# Fitting a nanobody to a TfoX N-terminal domain protein

A surface that sets methionine and tryptophan beside arginine and lysine poses two chemical problems at once. A binder must cover the nonpolar side chains closely while leaving the charged ones either paired or exposed to water. The TfoX N-terminal domain-containing protein from Bythopirellula presents such a site, and the binder here is a nanobody of 119 residues. All structures and binding effects described below are computed, not measured.

Target sequence: MFGGVCFMANGNMCVGAWKGSLVVRLARKKHDETQSETHVRPMDITGKVMRGWALVESAGIKSGSVLKSWVHRAAKFAELLPAK

Starting nanobody: QVQLVESGGGLVQAGGSLRLSCGASGTSYIPYNMGWYRQASGKQRELVASIFFLGIPYYADSVKGRFTISRDNAKNTVYLQMNSLKPEDTAVYYCKAEEQTDEEDIDYWGQGTQVTVSS

Positions are numbered sequentially along each chain, without an antibody numbering scheme. Of the nanobody's three binding loops, CDR1 starts out along target residues T46 to M50, CDR2 covers a nonpolar patch that includes target M13, W18 and I45, and the acidic CDR3 faces target R25, R28, K48 and K84. Each round mutates the parent sequence, meaning the best nanobody so far, and is judged against it.

## The three loops at the site

In round 1, the variant carrying Q100I and E104D, both in CDR3, is predicted to be affinity-lowering. Binder Q100 hydrogen bonds with target K48 and R51, whereas isoleucine offers only nonpolar contact with M50 and W53. The shorter D104 gives up a backbone hydrogen bond to target R28. Binder D102 gains a salt bridge to R51, but D105 loses one to R25. Lost polar contacts may explain the decline, and the parent stays.

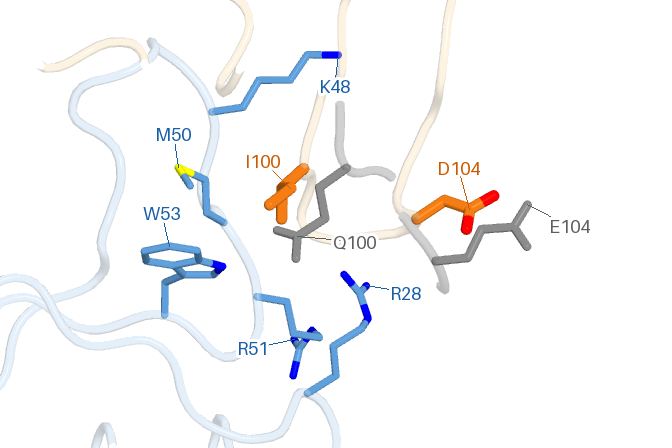
Q100I and E104D near target R28, K48, M50, R51 and W53, with old side chains gray, new ones orange and target residues blue. Here and below, any dashes link polar atoms that lie close in one sampled model; some don't hold up in repeat predictions, and the text doesn't count them.

Round 2 pairs L54V in CDR2 with E98W in CDR3, and this variant of the parent is a much weaker predicted binder. The parent's L54 rests against target W18 and I45, and its E98 forms a salt bridge with K84. Valine shortens the first side chain and tryptophan removes the charge of the second. The variant cannot be placed reliably on the target, and either mutation could be responsible.

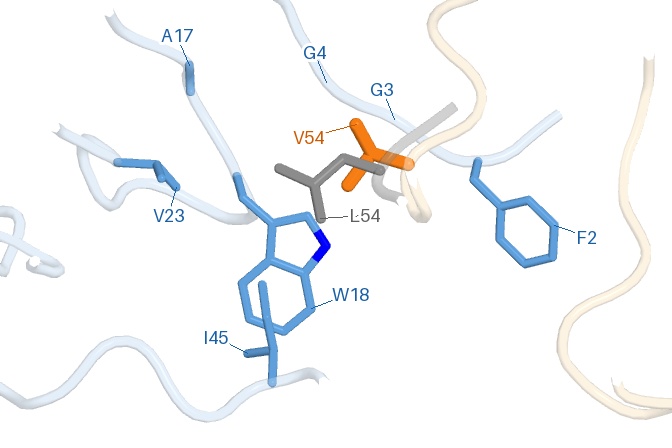
L54V among target A17, W18, V23 and I45.

In round 3, I56L in CDR2 and D105Q in CDR3 leave the nanobody a far weaker binder in the model, again without a dependable placement. Binder I56 touches target C6, while D105 pairs with both R25 and R28. Leucine merely moves a branch, but glutamine cannot form salt bridges. The lost charge is a plausible cause, although the pair does not isolate it.

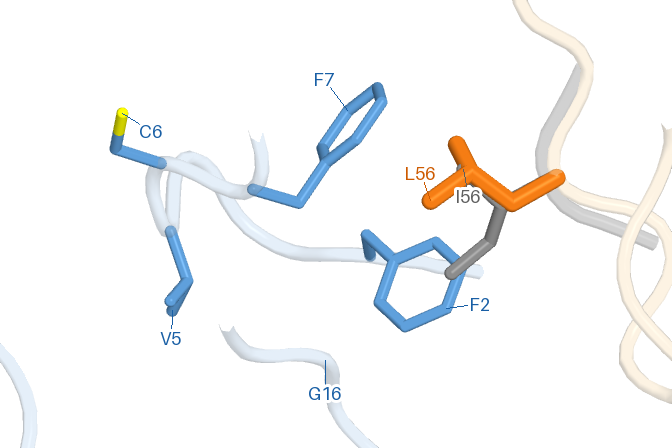
I56L beside target V5, C6, F7 and G16.

Round 4 introduces I30D and N33I in CDR1, a combination computed to lower affinity sharply. Binder I30 lies against target T46, with a hydrogen bond between their backbones, while N33 only grazes K84. The variant yields no trustworthy complex, so the two effects cannot be separated. The starting nanobody remains the parent.

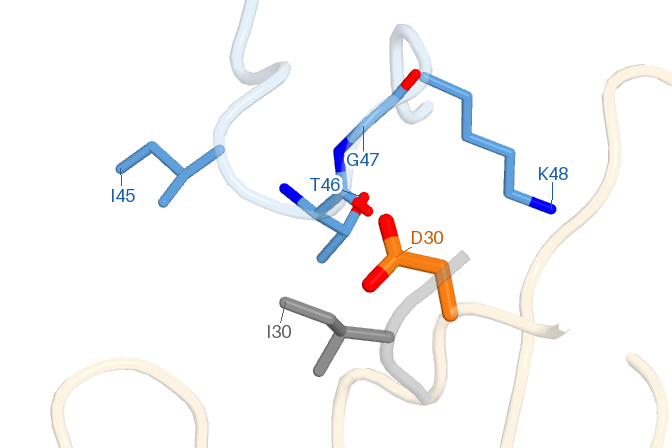
I30D, overlaid on the parent's pose, near target I45, T46, G47 and K48.

## Around target M13 and M50

Round 5 combines Y32K in CDR1 with F52E in CDR2, giving a stronger predicted binder than the parent. Binder K32 keeps the tyrosine's contacts with target M50 and W53, presumably through its hydrocarbon stem, though its charge lies near R25. E52 gives up the phenylalanine's contact with W53, but stays against M13, reaches M8 and hydrogen bonds to the M13 backbone. Binder F53 and L54 now touch M13 too, and L54 reaches G16. The gain may reflect a closer seating of CDR2, and both mutations are carried forward.

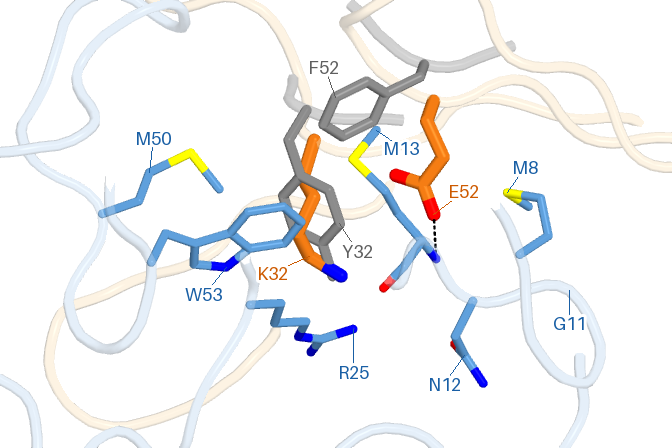
Y32K and F52E with target M8, M13, R25, M50 and W53.

In round 6, Q100S and D102Y in CDR3 leave the nanobody with higher predicted affinity. The small serine keeps contact with target M50 but drops the glutamine's hydrogen bonds. Y102 retains the backbone bond to R28 and the contact with R51, and adds contact with helical H31 and a backbone hydrogen bond with V49. An aromatic ring offers a broad face to histidine and arginine, which may offset losses that include the salt bridge from binder E99 to target K48. Neither mutation can claim the gain alone, and both join the parent sequence.

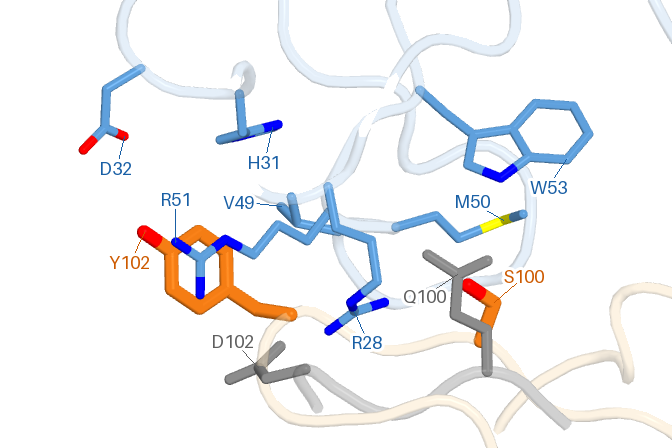
Q100S and D102Y with target R28, H31, V49, M50 and R51.

The round 7 variant, F53I in CDR2 with T101W in CDR3, is predicted to be strongly affinity-lowering. Binder F53 nestles among target M13, M43, I45, T46 and W53, and T101 makes a backbone hydrogen bond to R28. No convincing complex emerges. Isoleucine may underfill the space of the ring, or tryptophan may crowd CDR3.

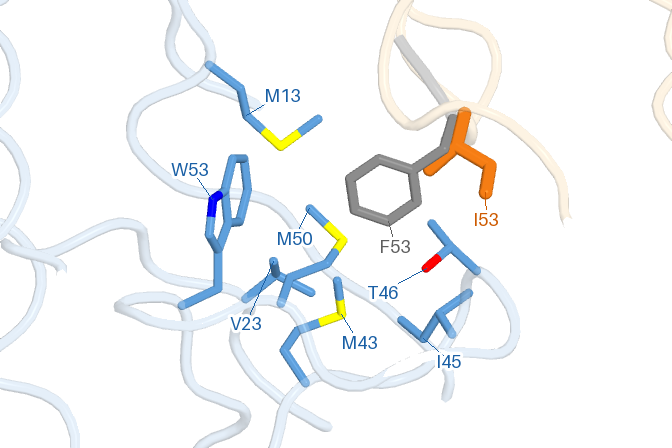
F53I, overlaid on the parent's pose, among target M13, M43, I45, T46 and W53.

Round 8 tests E52Y alone, and the variant is expected to bind about as well as the parent. Binder E52 at this stage touches only target M13. Tyrosine adds M8, N12 and a hydrogen bond to the M13 backbone, while elsewhere binder K96 comes near the like charge of target K84. The added contacts bring no net benefit, and a negative charge at position 52 appears dispensable. The parent keeps E52.

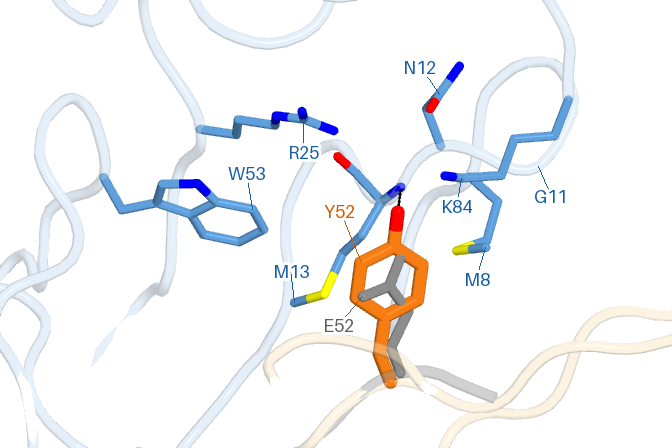
E52Y near target M8, G11, N12 and M13.

## The basic loops and the nonpolar patch

In round 9, T101I and Y102W leave the nanobody a much weaker predicted binder, with no well-defined position on the target. In the parent, both CDR3 residues make backbone hydrogen bonds to target R28, and Y102 also lies against H31 and R51. Such bonds depend on the shape of the loop, which a bulkier side chain at either position could disturb.

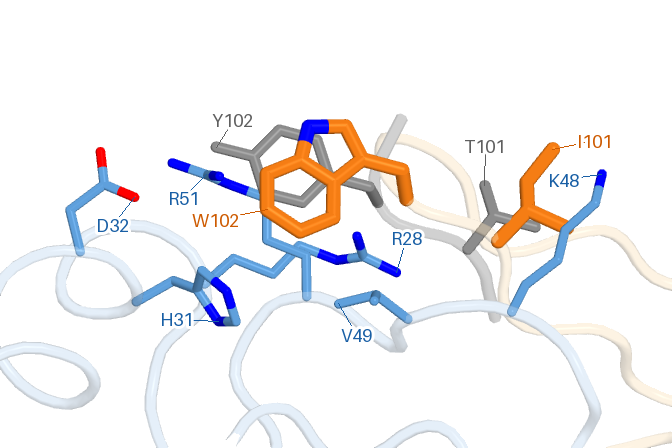
T101I and Y102W near target R28, H31, K48, V49 and R51.

Round 10 brings Y29Q in CDR1 and S100D in CDR3, together computed to lower affinity greatly. Binder Q29 still meets target G47 and K48, as the tyrosine does. D100 keeps the M50 contact and adds salt bridges to R25 and R28 and a hydrogen bond to W53, while binder D105 loses some contact with R28. These contacts do not explain so large a fall, but they show that added salt bridges need not improve a design.

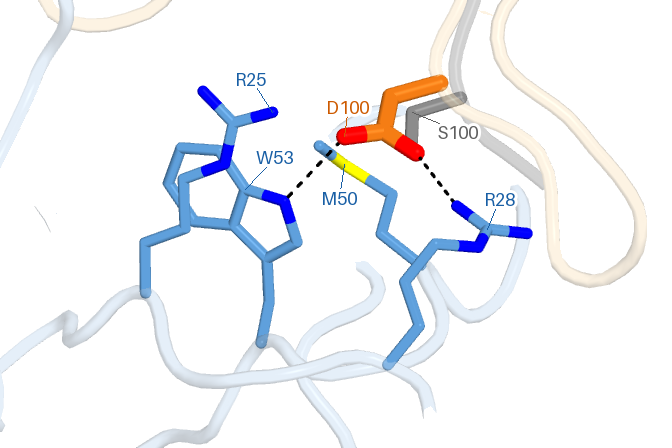
S100D with target R25, R28, M50 and W53.

Round 11 makes the single CDR2 mutation L54T, and the variant is a far weaker predicted binder than the parent, with no reliable placement. Binder L54 covers target M13, G16 and W18, a nonpolar stretch of strand. Threonine is polar and, like the valine of round 2, shorter and branched next to the backbone. Both results fit the inference that this patch needs leucine's reach and shape.

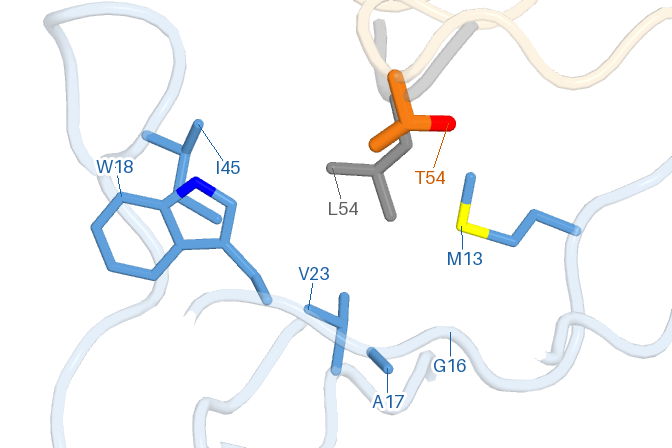
L54T, overlaid on the parent's pose, near target M13, G16, W18 and V23.

In round 12, F53P and Y58D in CDR2 leave the nanobody with far lower modelled affinity and no settled orientation. Proline removes the ring that sits among target M13, M43, I45, T46 and W53, and it also constrains the backbone. Aspartate replaces the tyrosine that lies over target N10 and G11. Either loss of aromatic surface could be costly.

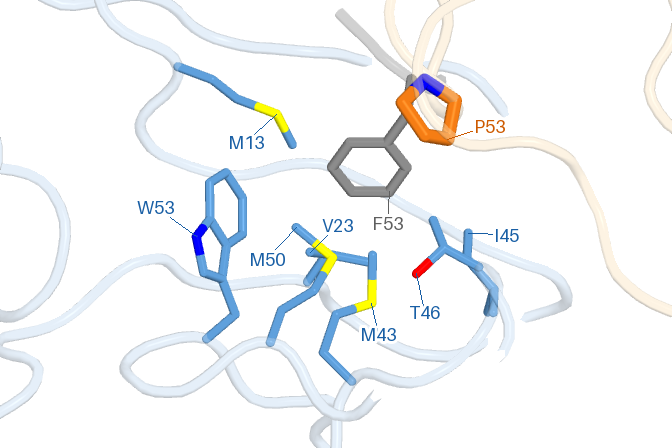
F53P among target M13, M43, I45, T46 and W53.

The round 13 variant, Y29F in CDR1 with Y102N in CDR3, is predicted to be strongly affinity-lowering. Binder F29 keeps contact with target G47 and K48. N102 preserves the backbone bonds to R28 and V49 and hydrogen bonds with R51, but loses the ring's packing against H31 and R51. That packing may be worth more than the new bonds, although the missing hydroxyl at position 29 could also matter.

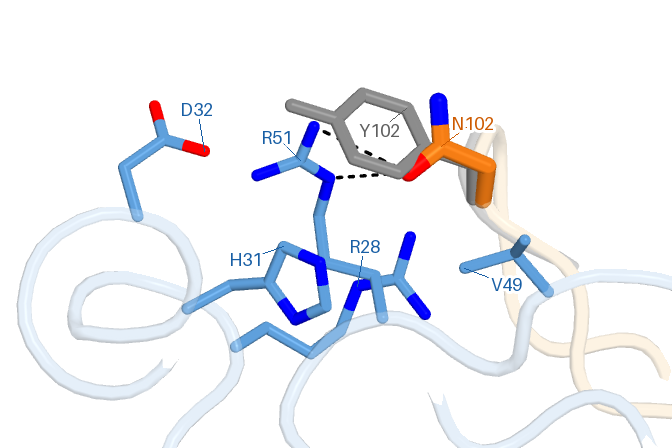
Y102N with target R28, H31, V49 and R51.

## CDR1 and its neighboring loops

Round 14 applies I30D on its own, giving a much weaker predicted binder than the parent and no credible complex. This mutation could therefore account for round 4 without N33I. Aspartate can in principle keep the backbone bond to target T46, so the likelier problem is a charged group where isoleucine makes nonpolar contact.

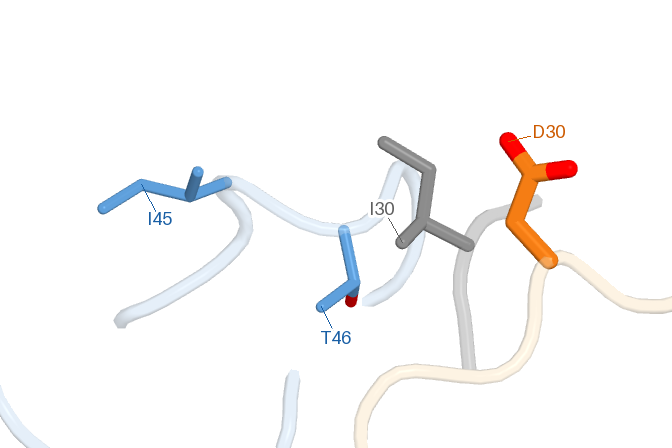
I30D, overlaid on the parent's pose, beside target I45 and T46.

In round 15, P31L in CDR1 leaves the nanobody a stronger predicted binder. Neither proline nor leucine makes lasting contact with the target, but binder E99 regains its salt bridge to target K48. The effect appears indirect: removing proline's backbone constraint may let the loops settle differently. L31 enters the parent sequence.

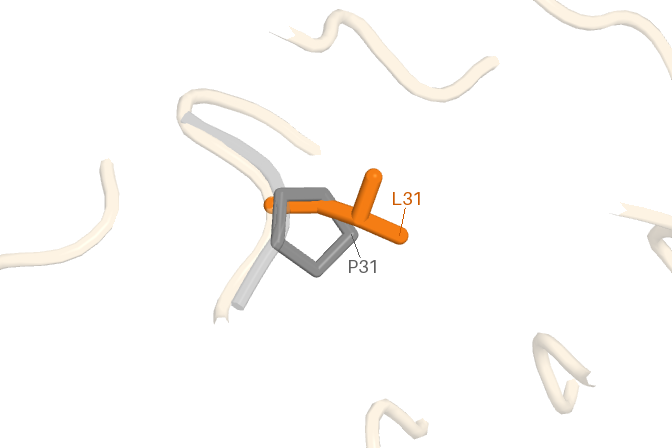
P31L, with no target residue near enough to be drawn.

The round 16 variant, E52D in CDR2 with E99S in CDR3, is computed to be affinity-lowering. Binder D52 still touches target M13, but S99 loses the salt bridge to K48 and makes no consistent contact in its place. Elsewhere, binder I56 leaves target M8, while Y37 and F53 gain contact with K84 and M50, respectively. The broken salt bridge is a plausible cause, though it is not isolated.

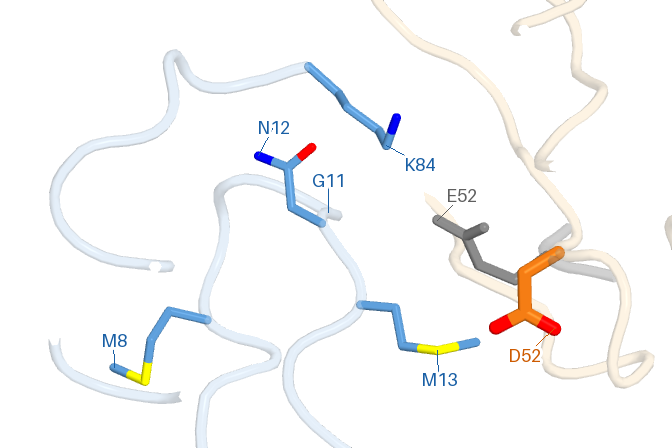
E52D near target M8, G11, N12 and M13.

Round 17 tests Y29V alone, and this variant of the parent is expected to bind far more weakly. Valine fails to keep the tyrosine's contact with target G47 and K48. The nanobody shifts, and its I30 loses both packing and backbone bonding with target T46. Glycine leaves room for a flat ring to approach the backbone, so Y29 may anchor this part of CDR1.

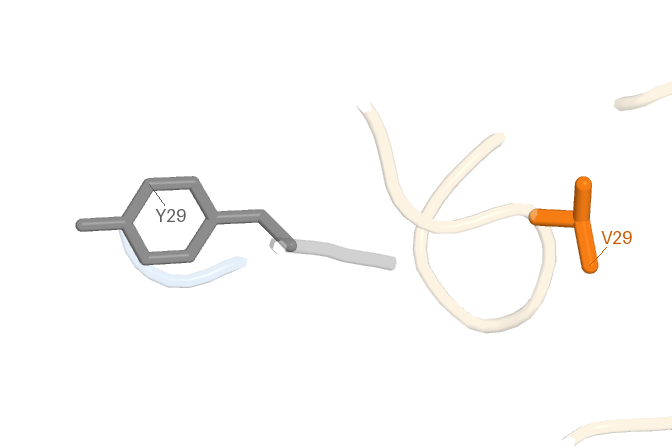
Y29V, with the old binder overlaid on the new pose and no target residue near enough to be drawn.

In round 18, Y29W in CDR1 and F53Y in CDR2 leave the nanobody a much weaker binder by prediction, with no dependable placement. Both mutations preserve aromatic character. Tryptophan may be too large beside target G47 and K48, or the added hydroxyl may fit poorly among M13, M43 and I45.

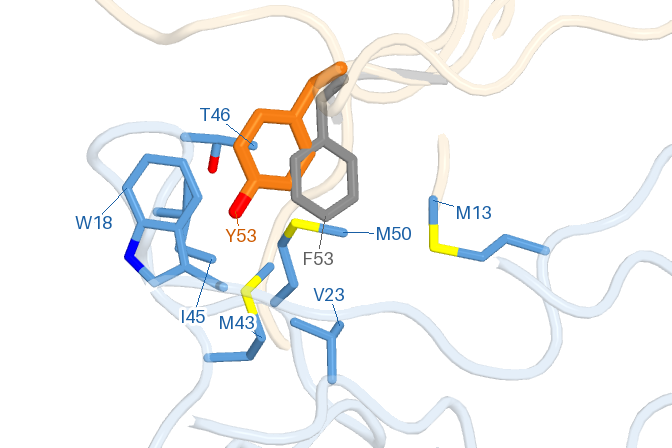
F53Y, overlaid on the parent's pose, among target M13, V23, M43 and I45.

Round 19 combines F53D and Y58L in CDR2, a pair predicted to lower affinity severely. Aspartate would bring a charge into the largely nonpolar surroundings of binder F53, and leucine removes the ring over target N10 and G11. No reliable complex forms in the model. Burying a charge is usually expensive, but Y58L may contribute too.

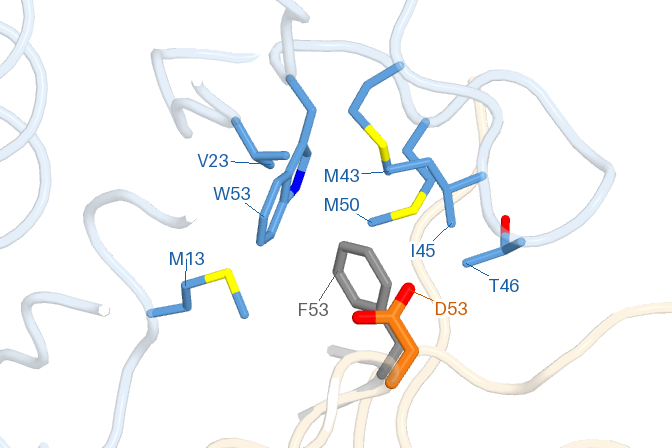
F53D, overlaid on the parent's pose, among target M13, M43, I45, T46 and W53.

## The interface as a whole

The best design is the parent sequence established in round 15, carrying P31L, Y32K, F52E, Q100S and D102Y. Its predicted binding is far better than that of the starting nanobody, and its interface is modelled with confidence.

Final nanobody: QVQLVESGGGLVQAGGSLRLSCGASGTSYILKNMGWYRQASGKQRELVASIEFLGIPYYADSVKGRFTISRDNAKNTVYLQMNSLKPEDTAVYYCKAEESTYEEDIDYWGQGTQVTVSS

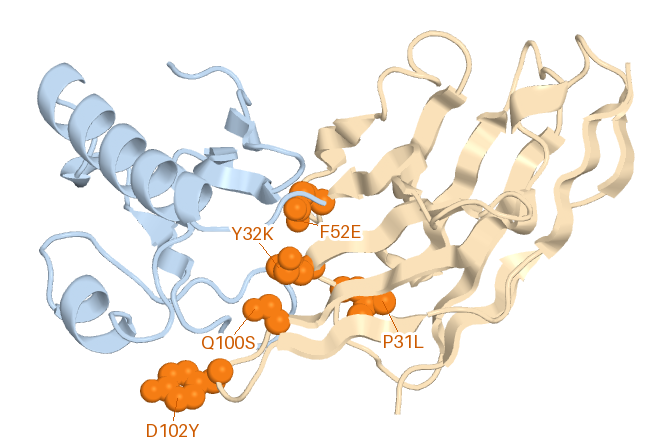
The whole final complex, with the target pale blue, the binder pale orange and side chains that differ from the start as orange spheres.

The predictions favor a binder with tyrosine at 29 against target G47 and K48, nonpolar isoleucine at 30 against T46, and leucine at 54 over M13, G16 and W18. Single mutations support all three, and argue against shortening these side chains or charging position 30. Phenylalanine at 53 also appears central, with I56 and Y58 extending the CDR2 surface, although these are only ever changed alongside other residues. Position 52 accepts glutamate or tyrosine, lysine at 32 can cover target M50 and W53, and leucine is preferred to proline at 31.

Along the target's basic loops, the predictions favor serine at binder position 100, threonine at 101 and tyrosine at 102, the last lying against target H31 and R51. The acids E98, E99 and D105 pair with target K84, K48 and R28, respectively. This evidence comes from paired mutations, but it suggests keeping those salt bridges, avoiding extra bulk at 101 and 102, and not giving up fitted aromatic surface merely to add polar contacts.